# Mutating a minibinder against an archaeal single-stranded DNA binding protein

The target, an Ssb-like OB fold domain-containing protein: MKVKELREGMRKVNIDGTIKDLSEPKTVNLKSGERAKIVEAKFEDDSGSINLTLWDERGEEVKEGLKVRIENGYVNSFRGELRLNVGKYGKITILEK

The starting minibinder, 63 residues long: NNPAENMTEEEFELAYLFLMYLIHAGEAAAARRVLDMLDTPEYQEDIEKARRRLEELERELAQ

Modelled complex:
Amino acid sequence: MKVKELREGMRKVNIDGTIKDLSEPKTVNLKSGERAKIVEAKFEDDSGSINLTLWDERGEEVKEGLKVRIENGYVNSFRGELRLNVGKYGKITILEK
Amino acid sequence: NNPAENMTEEEFELAYLFLMYLIHAGEAAAARRVLDMLDTPEYQEDIEKARRRLEELERELAQ
């Protein structure tokens, strides 16, 4: 599967790519009482690049420039902009630098 | 004051992404609290898909 093939609503996404533009972790605290930690990045392969959001512990499993395999990711969008997500049910495997 | 009516665009985007994360994780009660916070006239079109997905999750859990 390639980044250019990703579509909103996809689940159980398995895809290889490179982590770029890795952000510092940030905490999202909502007034409704919900709290999570996220790390944002670009996820890139030879077909394109997509915004990547790593939820909670997933953000601690990567470093800038790593080539990784994502398993059980999911794709959503906000106002037409696609995002690949890895949450607690997702898996990240480091392939090589 | 409605918190969503005072949110910046960036703050709303983060809350929406978090809502979708909660729905994906099956956290229906938490997702409902977040959706209710975002359910204002300004953002009705933006949250419609999330609302439908949350309603589906809630129905599944009620079975």

The site lay across the target's strands and adjoining loops. Target Val28, Leu30, Ala36 and Trp55 formed a nonpolar patch, with acidic Glu34 and Asp56 nearby, while Phe78, Arg79 and Arg83 offered a ring and positive charges. The binder's first helix made most of the contacts, supported by its other two helices.

All structures and binding effects described here were computed rather than measured.

## Round 1: glutamate 9 to tryptophan, leucine 22 to aspartate

In the binder's first helix, Glu9 formed a salt bridge with target Arg79, and Leu22 grazed target Glu34. The variant was predicted to bind more weakly than the starting design.

Trp9 rested against Arg79 without pairing charges, and Asp22 brought a negative charge close to Glu34. Either change could explain the loss.

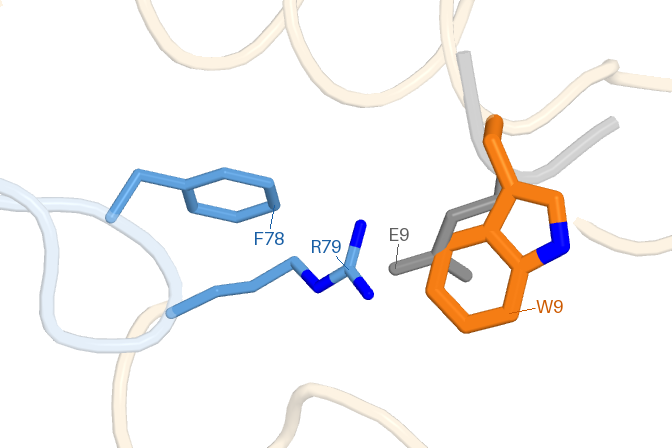
Glutamate 9 to tryptophan beside target Phe78 and Arg79, with the old side chain gray, the new one orange and target residues blue. Here and below, any dashes link polar atoms that lie close in one sampled model; a bond that most other predictions lack is treated as absent in the text.

## Round 2: tyrosine 21 to leucine, alanine 25 to proline

Further along that helix, Tyr21 lay against target Trp55 and Gly87 and hydrogen-bonded to Asp56, while binder Ala25 just reached target Tyr89. The predicted advantage went to the starting design by a wide margin.

The variant could not be placed reliably on the target. Leucine lacks tyrosine's ring and hydroxyl, and proline disrupts helices, so both were plausible causes.

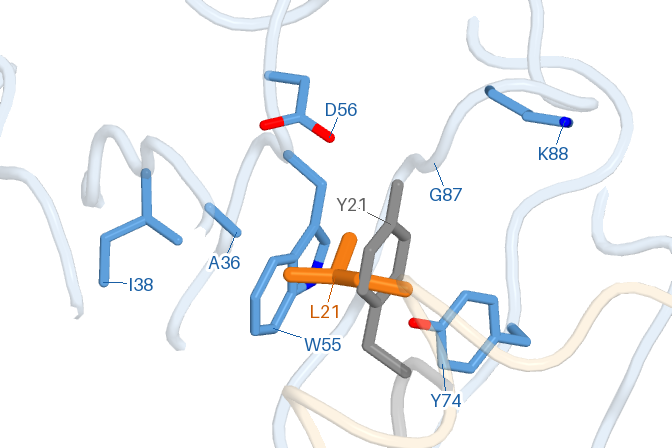
Tyrosine 21 to leucine, overlaid on the earlier design's pose, near target Trp55, Asp56 and Gly87.

## Round 3: glutamate 9 to tyrosine, phenylalanine 18 to tryptophan

Binder Glu9 paired with target Arg79, and Phe18, in the same helix, sat among target Val28, Leu30, Glu34, Arg35, Ala36 and Trp55. Introducing both mutations gave much looser modelled binding.

No dependable arrangement of the complex emerged. Tryptophan may have been too bulky for the patch, although removing the charge at position 9 could also have contributed.

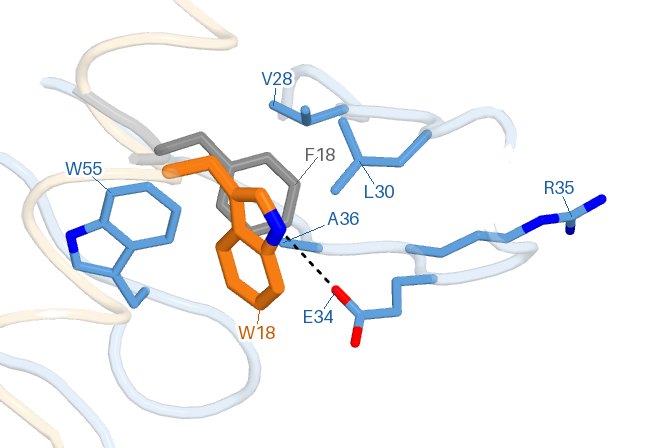
Phenylalanine 18 to tryptophan among target Val28, Leu30, Ala36 and Trp55.

## Round 4: methionine 20 to tryptophan

Met20, on the binder's first helix, only brushed target Asn76. Given tryptophan there, the binder was expected to bind far better, and this became the best design so far.

Trp20 packed against Asn76, suggesting that its broad, rigid ring covered strand surface that flexible methionine had left open. Binder Leu14, Tyr21 and Tyr43 also gained contacts with target Val28, Lys88 and Phe78, respectively, although binder Asp46 lost its salt bridge to target Arg79.

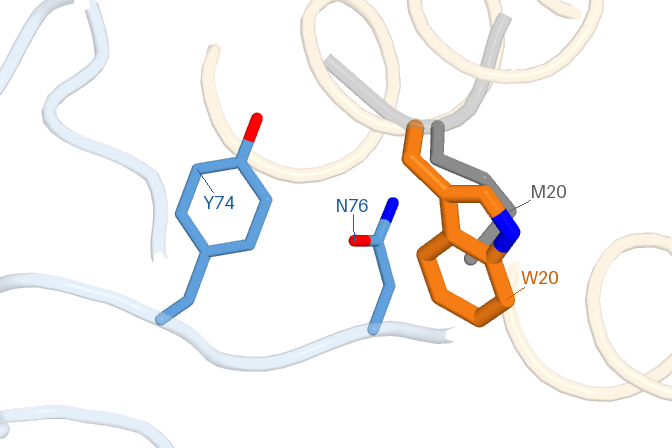
Methionine 20 to tryptophan beside target Tyr74 and Asn76.

## Round 5: phenylalanine 18 to leucine, tryptophan 20 to phenylalanine

Binder Phe18 occupied the nonpolar patch, and Trp20 covered target Asn76. With both replaced, the predicted association seemed to hold, and the best design so far stayed unchanged.

Leu18 kept the patch contacts except Ala36, while Phe20 only skimmed target Tyr74 and Asn76. The mutations might each have been neutral, or their effects might have cancelled.

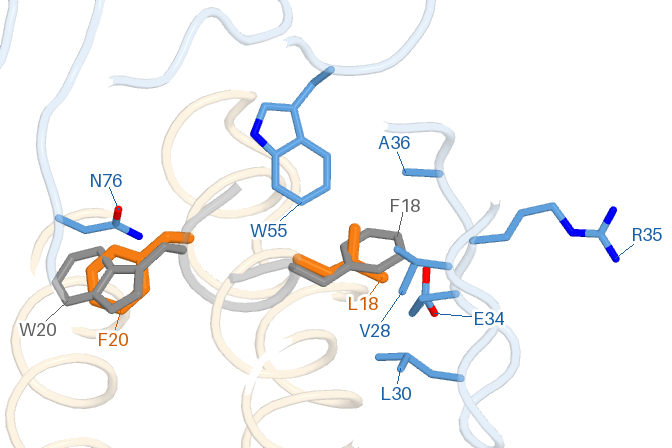
Phenylalanine 18 to leucine and tryptophan 20 to phenylalanine, with target Val28, Leu30, Trp55 and Asn76.

## Round 6: phenylalanine 12 to methionine

Phe12, early in the binder's first helix, rested against target Phe78. The methionine variant was predicted to bind more weakly than the best design so far.

Met12 made no lasting contact with the target. A flexible chain was probably a poor substitute for packing between two aromatic rings.

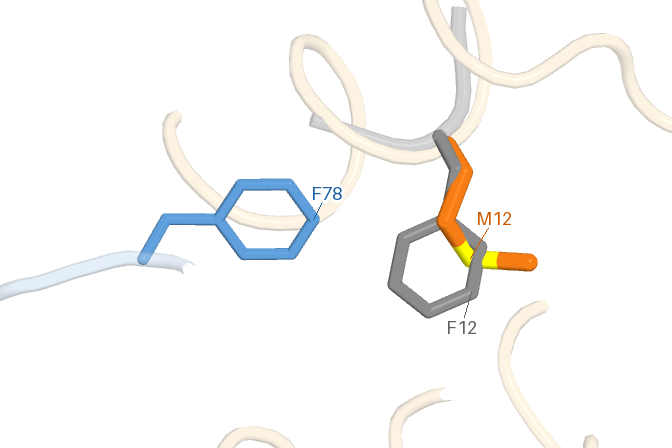
Phenylalanine 12 to methionine beside target Phe78.

## Round 7: phenylalanine 18 to tyrosine, aspartate 46 to methionine

Binder Phe18 sat in the nonpolar patch. Asp46, in the third helix, touched target Phe78 and hydrogen-bonded to the backbone of Arg79. The computed comparison strongly favored the best design so far.

Tyr18 lost contact with target Val28 and Arg35, and Met46 lay against Phe78 and Arg79 without the hydrogen bond. A hydroxyl in nonpolar surroundings may have been costly, but this round could not separate the mutations.

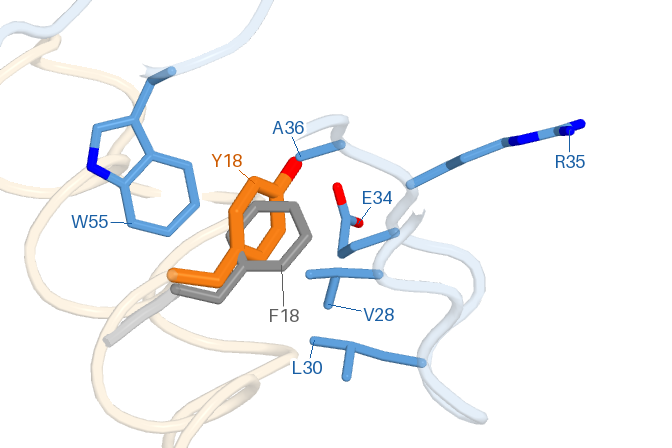
Phenylalanine 18 to tyrosine among target Val28, Leu30, Arg35 and Trp55.

## Round 8: glutamate 13 to aspartate, tyrosine 21 to phenylalanine

On the binder's first helix, Glu13 touched target Phe78 and formed a salt bridge with Arg83, while Tyr21 hydrogen-bonded to target Asp56. Introducing the pair loosened the modelled binding.

The shorter Asp13 paired with target Arg79 instead. Phe21 kept the ring's contacts with target Trp55, Gly87 and Lys88 but had no hydroxyl for Asp56. Either altered polar contact could have mattered.

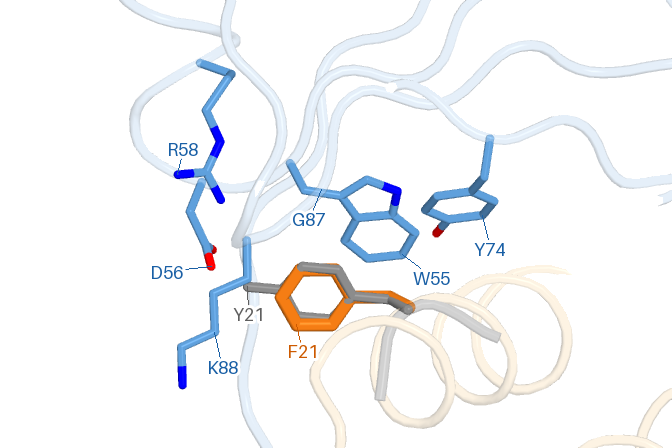
Tyrosine 21 to phenylalanine near target Trp55, Asp56 and Lys88.

## Round 9: histidine 24 to valine, alanine 25 to phenylalanine

At the end of the binder's first helix, His24 touched target Arg11 and Tyr74, and Ala25 touched target Lys88. Given these mutations, the binder was expected to bind far worse.

Val24 retained only Tyr74. Phe25 spread across target Gly87, Lys88 and Tyr89, while binder Tyr21 lost Gly87 and Lys88. The new ring may have displaced Tyr21 from that loop.

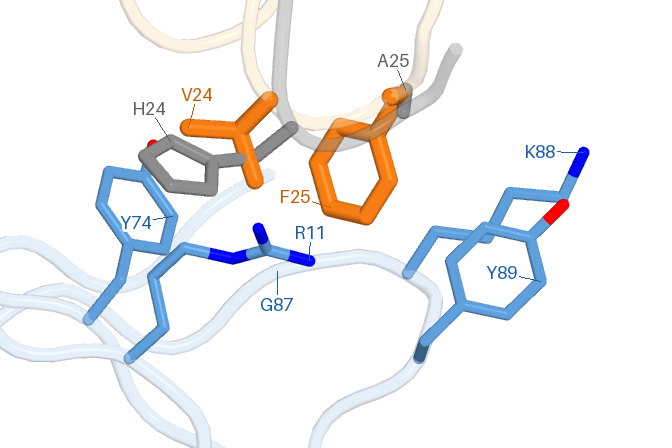
Histidine 24 to valine and alanine 25 to phenylalanine, with target Arg11, Tyr74, Lys88 and Tyr89.

## Round 10: tyrosine 21 to valine

Binder Tyr21 spanned target Trp55, Gly87 and Lys88 and hydrogen-bonded to Asp56. With valine, the predicted association deteriorated sharply.

Val21 kept only the Trp55 contact and a backbone hydrogen bond to target Tyr74. The short, branched side chain apparently could not reach the loops that tyrosine had engaged.

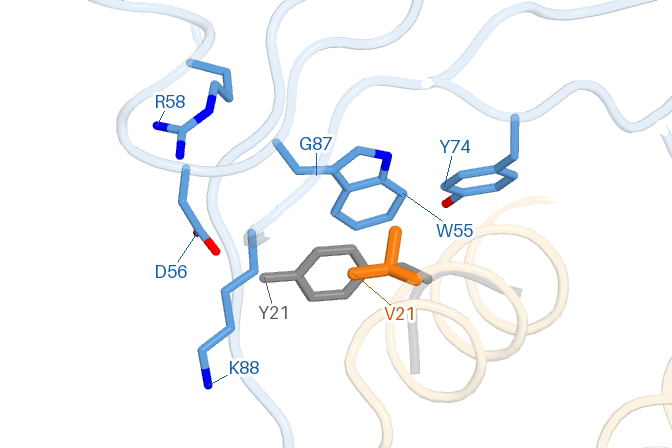
Tyrosine 21 to valine near target Trp55, Asp56, Tyr74 and Lys88.

## Round 11: phenylalanine 12 to leucine

The ring of binder Phe12 met target Phe78. Weaker binding was predicted for the leucine variant than for the best design so far.

Like methionine, leucine found no stable contact here. Hydrophobicity alone therefore seemed insufficient, and the ring's reach and flat face probably mattered.

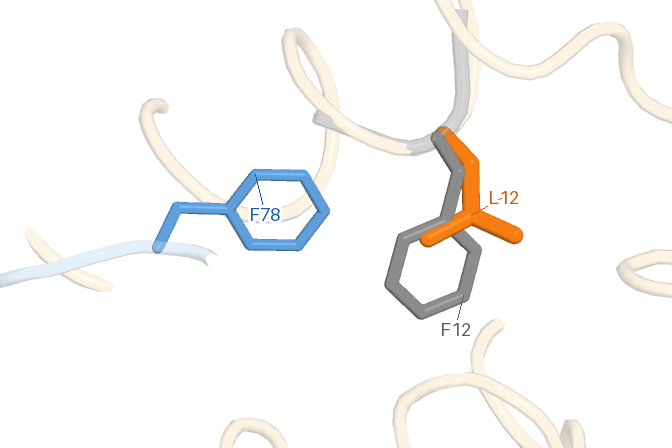
Phenylalanine 12 to leucine beside target Phe78.

## Round 12: histidine 24 to leucine, alanine 25 to phenylalanine

Binder His24 lay against target Arg11 and Tyr74, and Ala25 against target Lys88. The predicted advantage went to the best design so far.

Leu24 touched target Tyr74 and Asn85 and made a backbone hydrogen bond with Lys88. Phe25 covered target Gly87 and Lys88, but binder Tyr21 and Glu27 both lost their contacts with that lysine. Bulk at position 25 again seemed to compete with existing interactions.

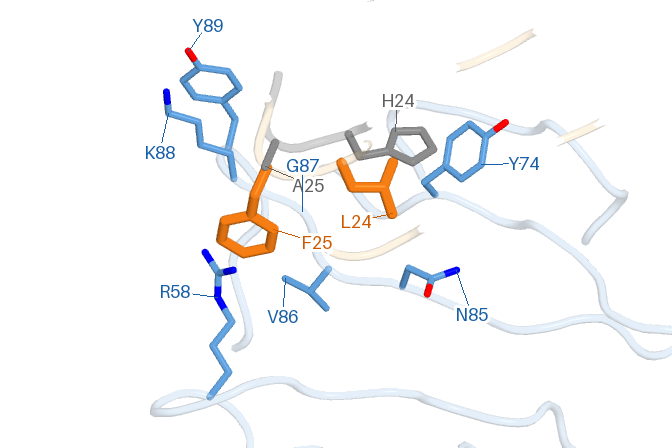
Histidine 24 to leucine and alanine 25 to phenylalanine, with target Tyr74, Asn85, Gly87 and Lys88.

## Round 13: tryptophan 20 to asparagine

Binder Trp20 covered target Asn76. Introducing asparagine gave looser computed binding.

Asn20 hardly reached target Tyr74 and Asn76, and binder Tyr21 and His24 lost contact with target Lys88 and Arg11, respectively. Although Asn76 is polar, a broad ring apparently suited it better than this small polar partner.

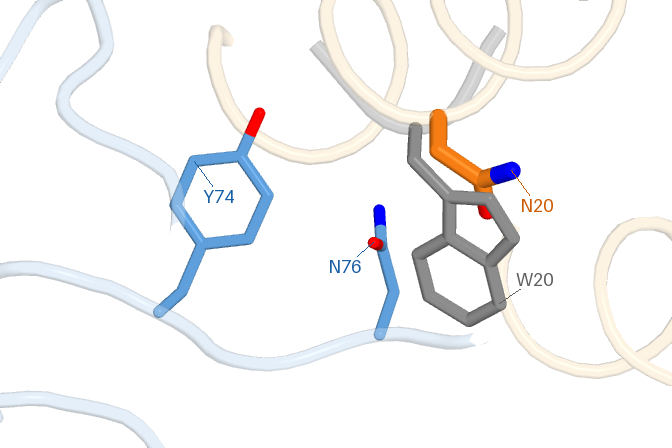
Tryptophan 20 to asparagine beside target Tyr74 and Asn76.

## Round 14: phenylalanine 18 to tyrosine

Binder Phe18 contacted the nonpolar patch, including target Val28. Given tyrosine alone, the binder was expected to bind far worse.

Tyr18 gained a hydrogen bond to the backbone of target Arg35 but lost Val28. This round isolated the hydroxyl, whose new bond presumably could not repay the cost of shedding water and disturbing the packing.

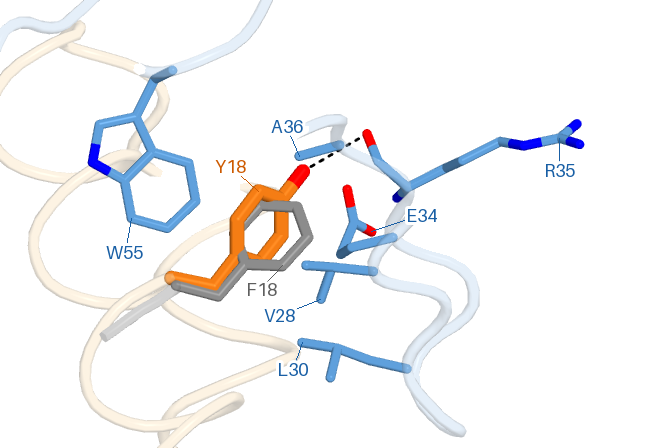
Phenylalanine 18 to tyrosine among target Val28, Arg35, Ala36 and Trp55.

## Round 15: glutamate 13 to asparagine, alanine 25 to leucine

Binder Glu13 paired with target Arg83, and Ala25 touched target Lys88. With these mutations, the modelled association seemed to deteriorate.

Asn13 traded the salt bridge for a hydrogen bond to target Arg79. Leu25 reached target Lys88 and Tyr89, while binder Tyr21 shifted and lost its bond to target Asp56. The missing charge or the added bulk could have been responsible.

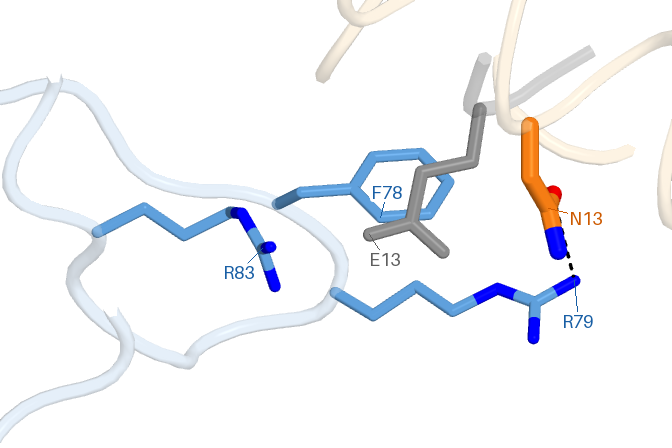
Glutamate 13 to asparagine near target Phe78, Arg79 and Arg83.

## Round 16: glutamate 10 to leucine, glutamate 13 to glycine

The binder's first-helix residues Glu10 and Glu13 formed salt bridges with target Lys26 and Arg83, respectively. The variant was predicted to bind more weakly than the best design so far.

Both bridges disappeared, leaving Leu10 without a regular partner and Gly13 scarcely reaching target Phe78. Binder Trp20 also lost target Asn76. Beyond these losses, glycine may have destabilized the helix.

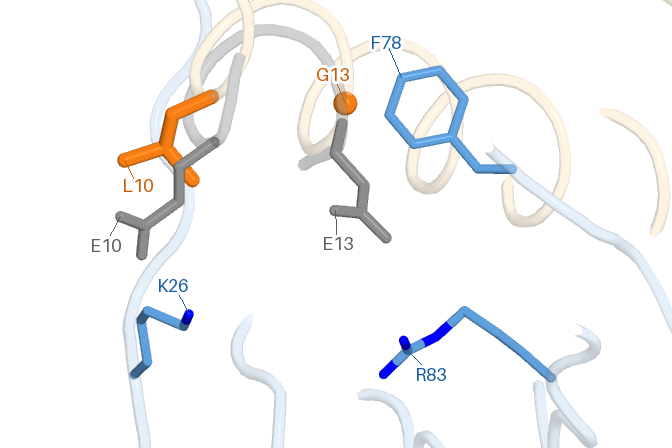
Glutamate 10 to leucine and glutamate 13 to glycine, with target Lys26, Phe78 and Arg83.

## Round 17: phenylalanine 18 to leucine, glutamate 48 to aspartate

Binder Phe18 filled the nonpolar patch, whereas Glu48, in the third helix, had no persistent target contact. The predicted advantage went to the variant, which became the best design so far.

Leu18 touched target Val28, Leu30, Glu34 and Trp55, and Asp48 remained without a partner. Binder Ala15 now reached target Leu30, and Tyr21 packed against target Ala36 and Asp56. The smaller leucine may have let its neighbors settle closer. The same gains appeared in round 5, where losing Trp20 perhaps offset them, but a contribution from Asp48 could not be excluded.

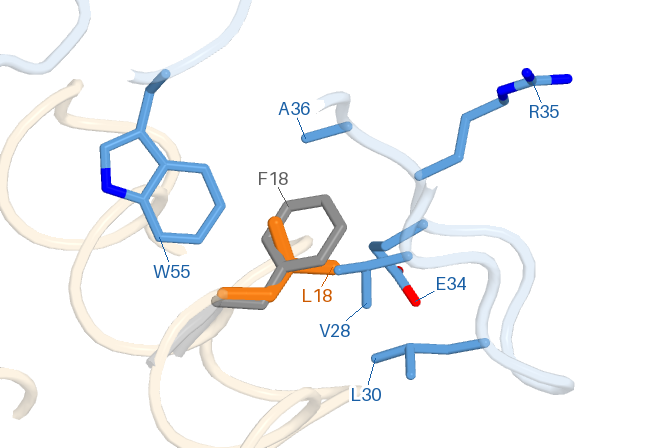
Phenylalanine 18 to leucine among target Val28, Leu30, Glu34 and Trp55.

## Round 18: glutamate 13 to arginine, leucine 17 to aspartate

Binder Glu13 touched target Phe78 and paired with Arg83. One helical turn away, Leu17 lay against target Trp55 and Arg83. Introducing both mutations tightened the predicted binding, and both were carried forward.

Asp17 took over the Arg83 salt bridge, kept Trp55 and hydrogen-bonded to target Asn76. Arg13 kept Phe78 and paired with target Glu40. Each also sat near a like charge, Arg13 by Arg83 and Asp17 by Glu40, but the complementary pairing apparently outweighed that repulsion. Neither mutation was tried alone.

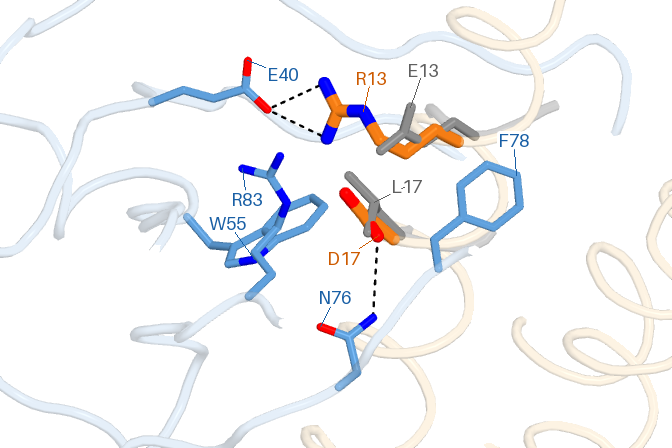
Glutamate 13 to arginine and leucine 17 to aspartate, with target Glu40, Trp55, Asn76, Phe78 and Arg83.

## Round 19: leucine 18 to valine, glutamate 27 to aspartate

Binder Leu18 occupied the nonpolar patch, and Glu27, in a binder loop, paired with target Lys88. With both shortened, the computed association seemed to hold, and neither mutation was kept.

Val18 retained target Val28, Leu30 and Trp55 but not Glu34, and Asp27 lost the salt bridge. New contacts from binder Met37 to target Lys31 and Ser32 may have compensated.

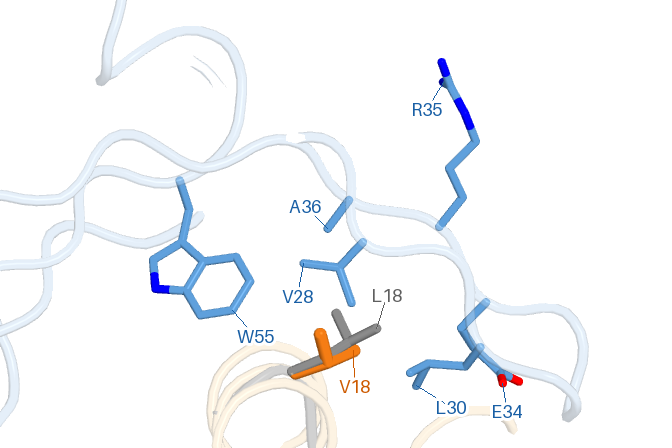
Leucine 18 to valine among target Val28, Leu30, Glu34 and Trp55.

## What this target wants from a binder

The best design overall came from round 18: NNPAENMTEEEFRLAYDLLWYLIHAGEAAAARRVLDMLDTPEYQEDIDKARRRLEELERELAQ

It carried glutamate 13 to arginine, leucine 17 to aspartate, phenylalanine 18 to leucine, methionine 20 to tryptophan and glutamate 48 to aspartate, and was predicted to bind far better than the start.

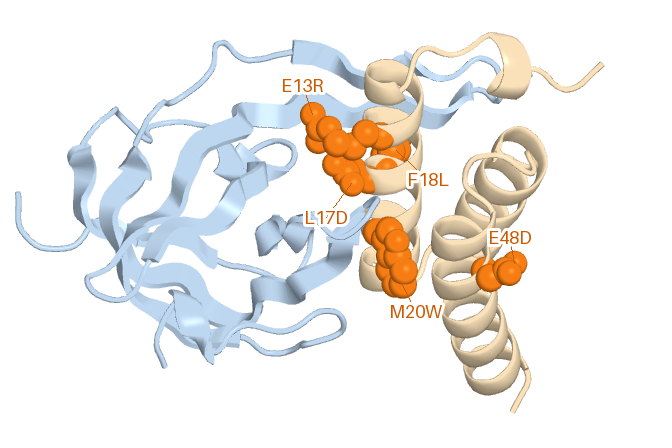
The final complex, with the target pale blue, the binder pale orange and side chains that differ from the start as orange spheres.

The predictions favored an interface carried by the binder's first helix, with three aromatic side chains: Phe12 against target Phe78, Trp20 over target Asn76, and Tyr21 against target Trp55 with its hydroxyl reaching Asp56. At position 18 they favored a modest nonpolar residue such as leucine, with valine apparently tolerated. Binder Arg13 and Asp17 were favored together, opposite target Glu40 and Arg83.

The predictions argued against tyrosine at binder position 18, leucine or methionine at 12, asparagine at 20 and valine at 21. Less certainly, because the mutations came in pairs, they also disfavored tryptophan at 18, an acid at 22, replacing His24, bulk or proline at 25, and leaving target Arg83 without an acidic partner.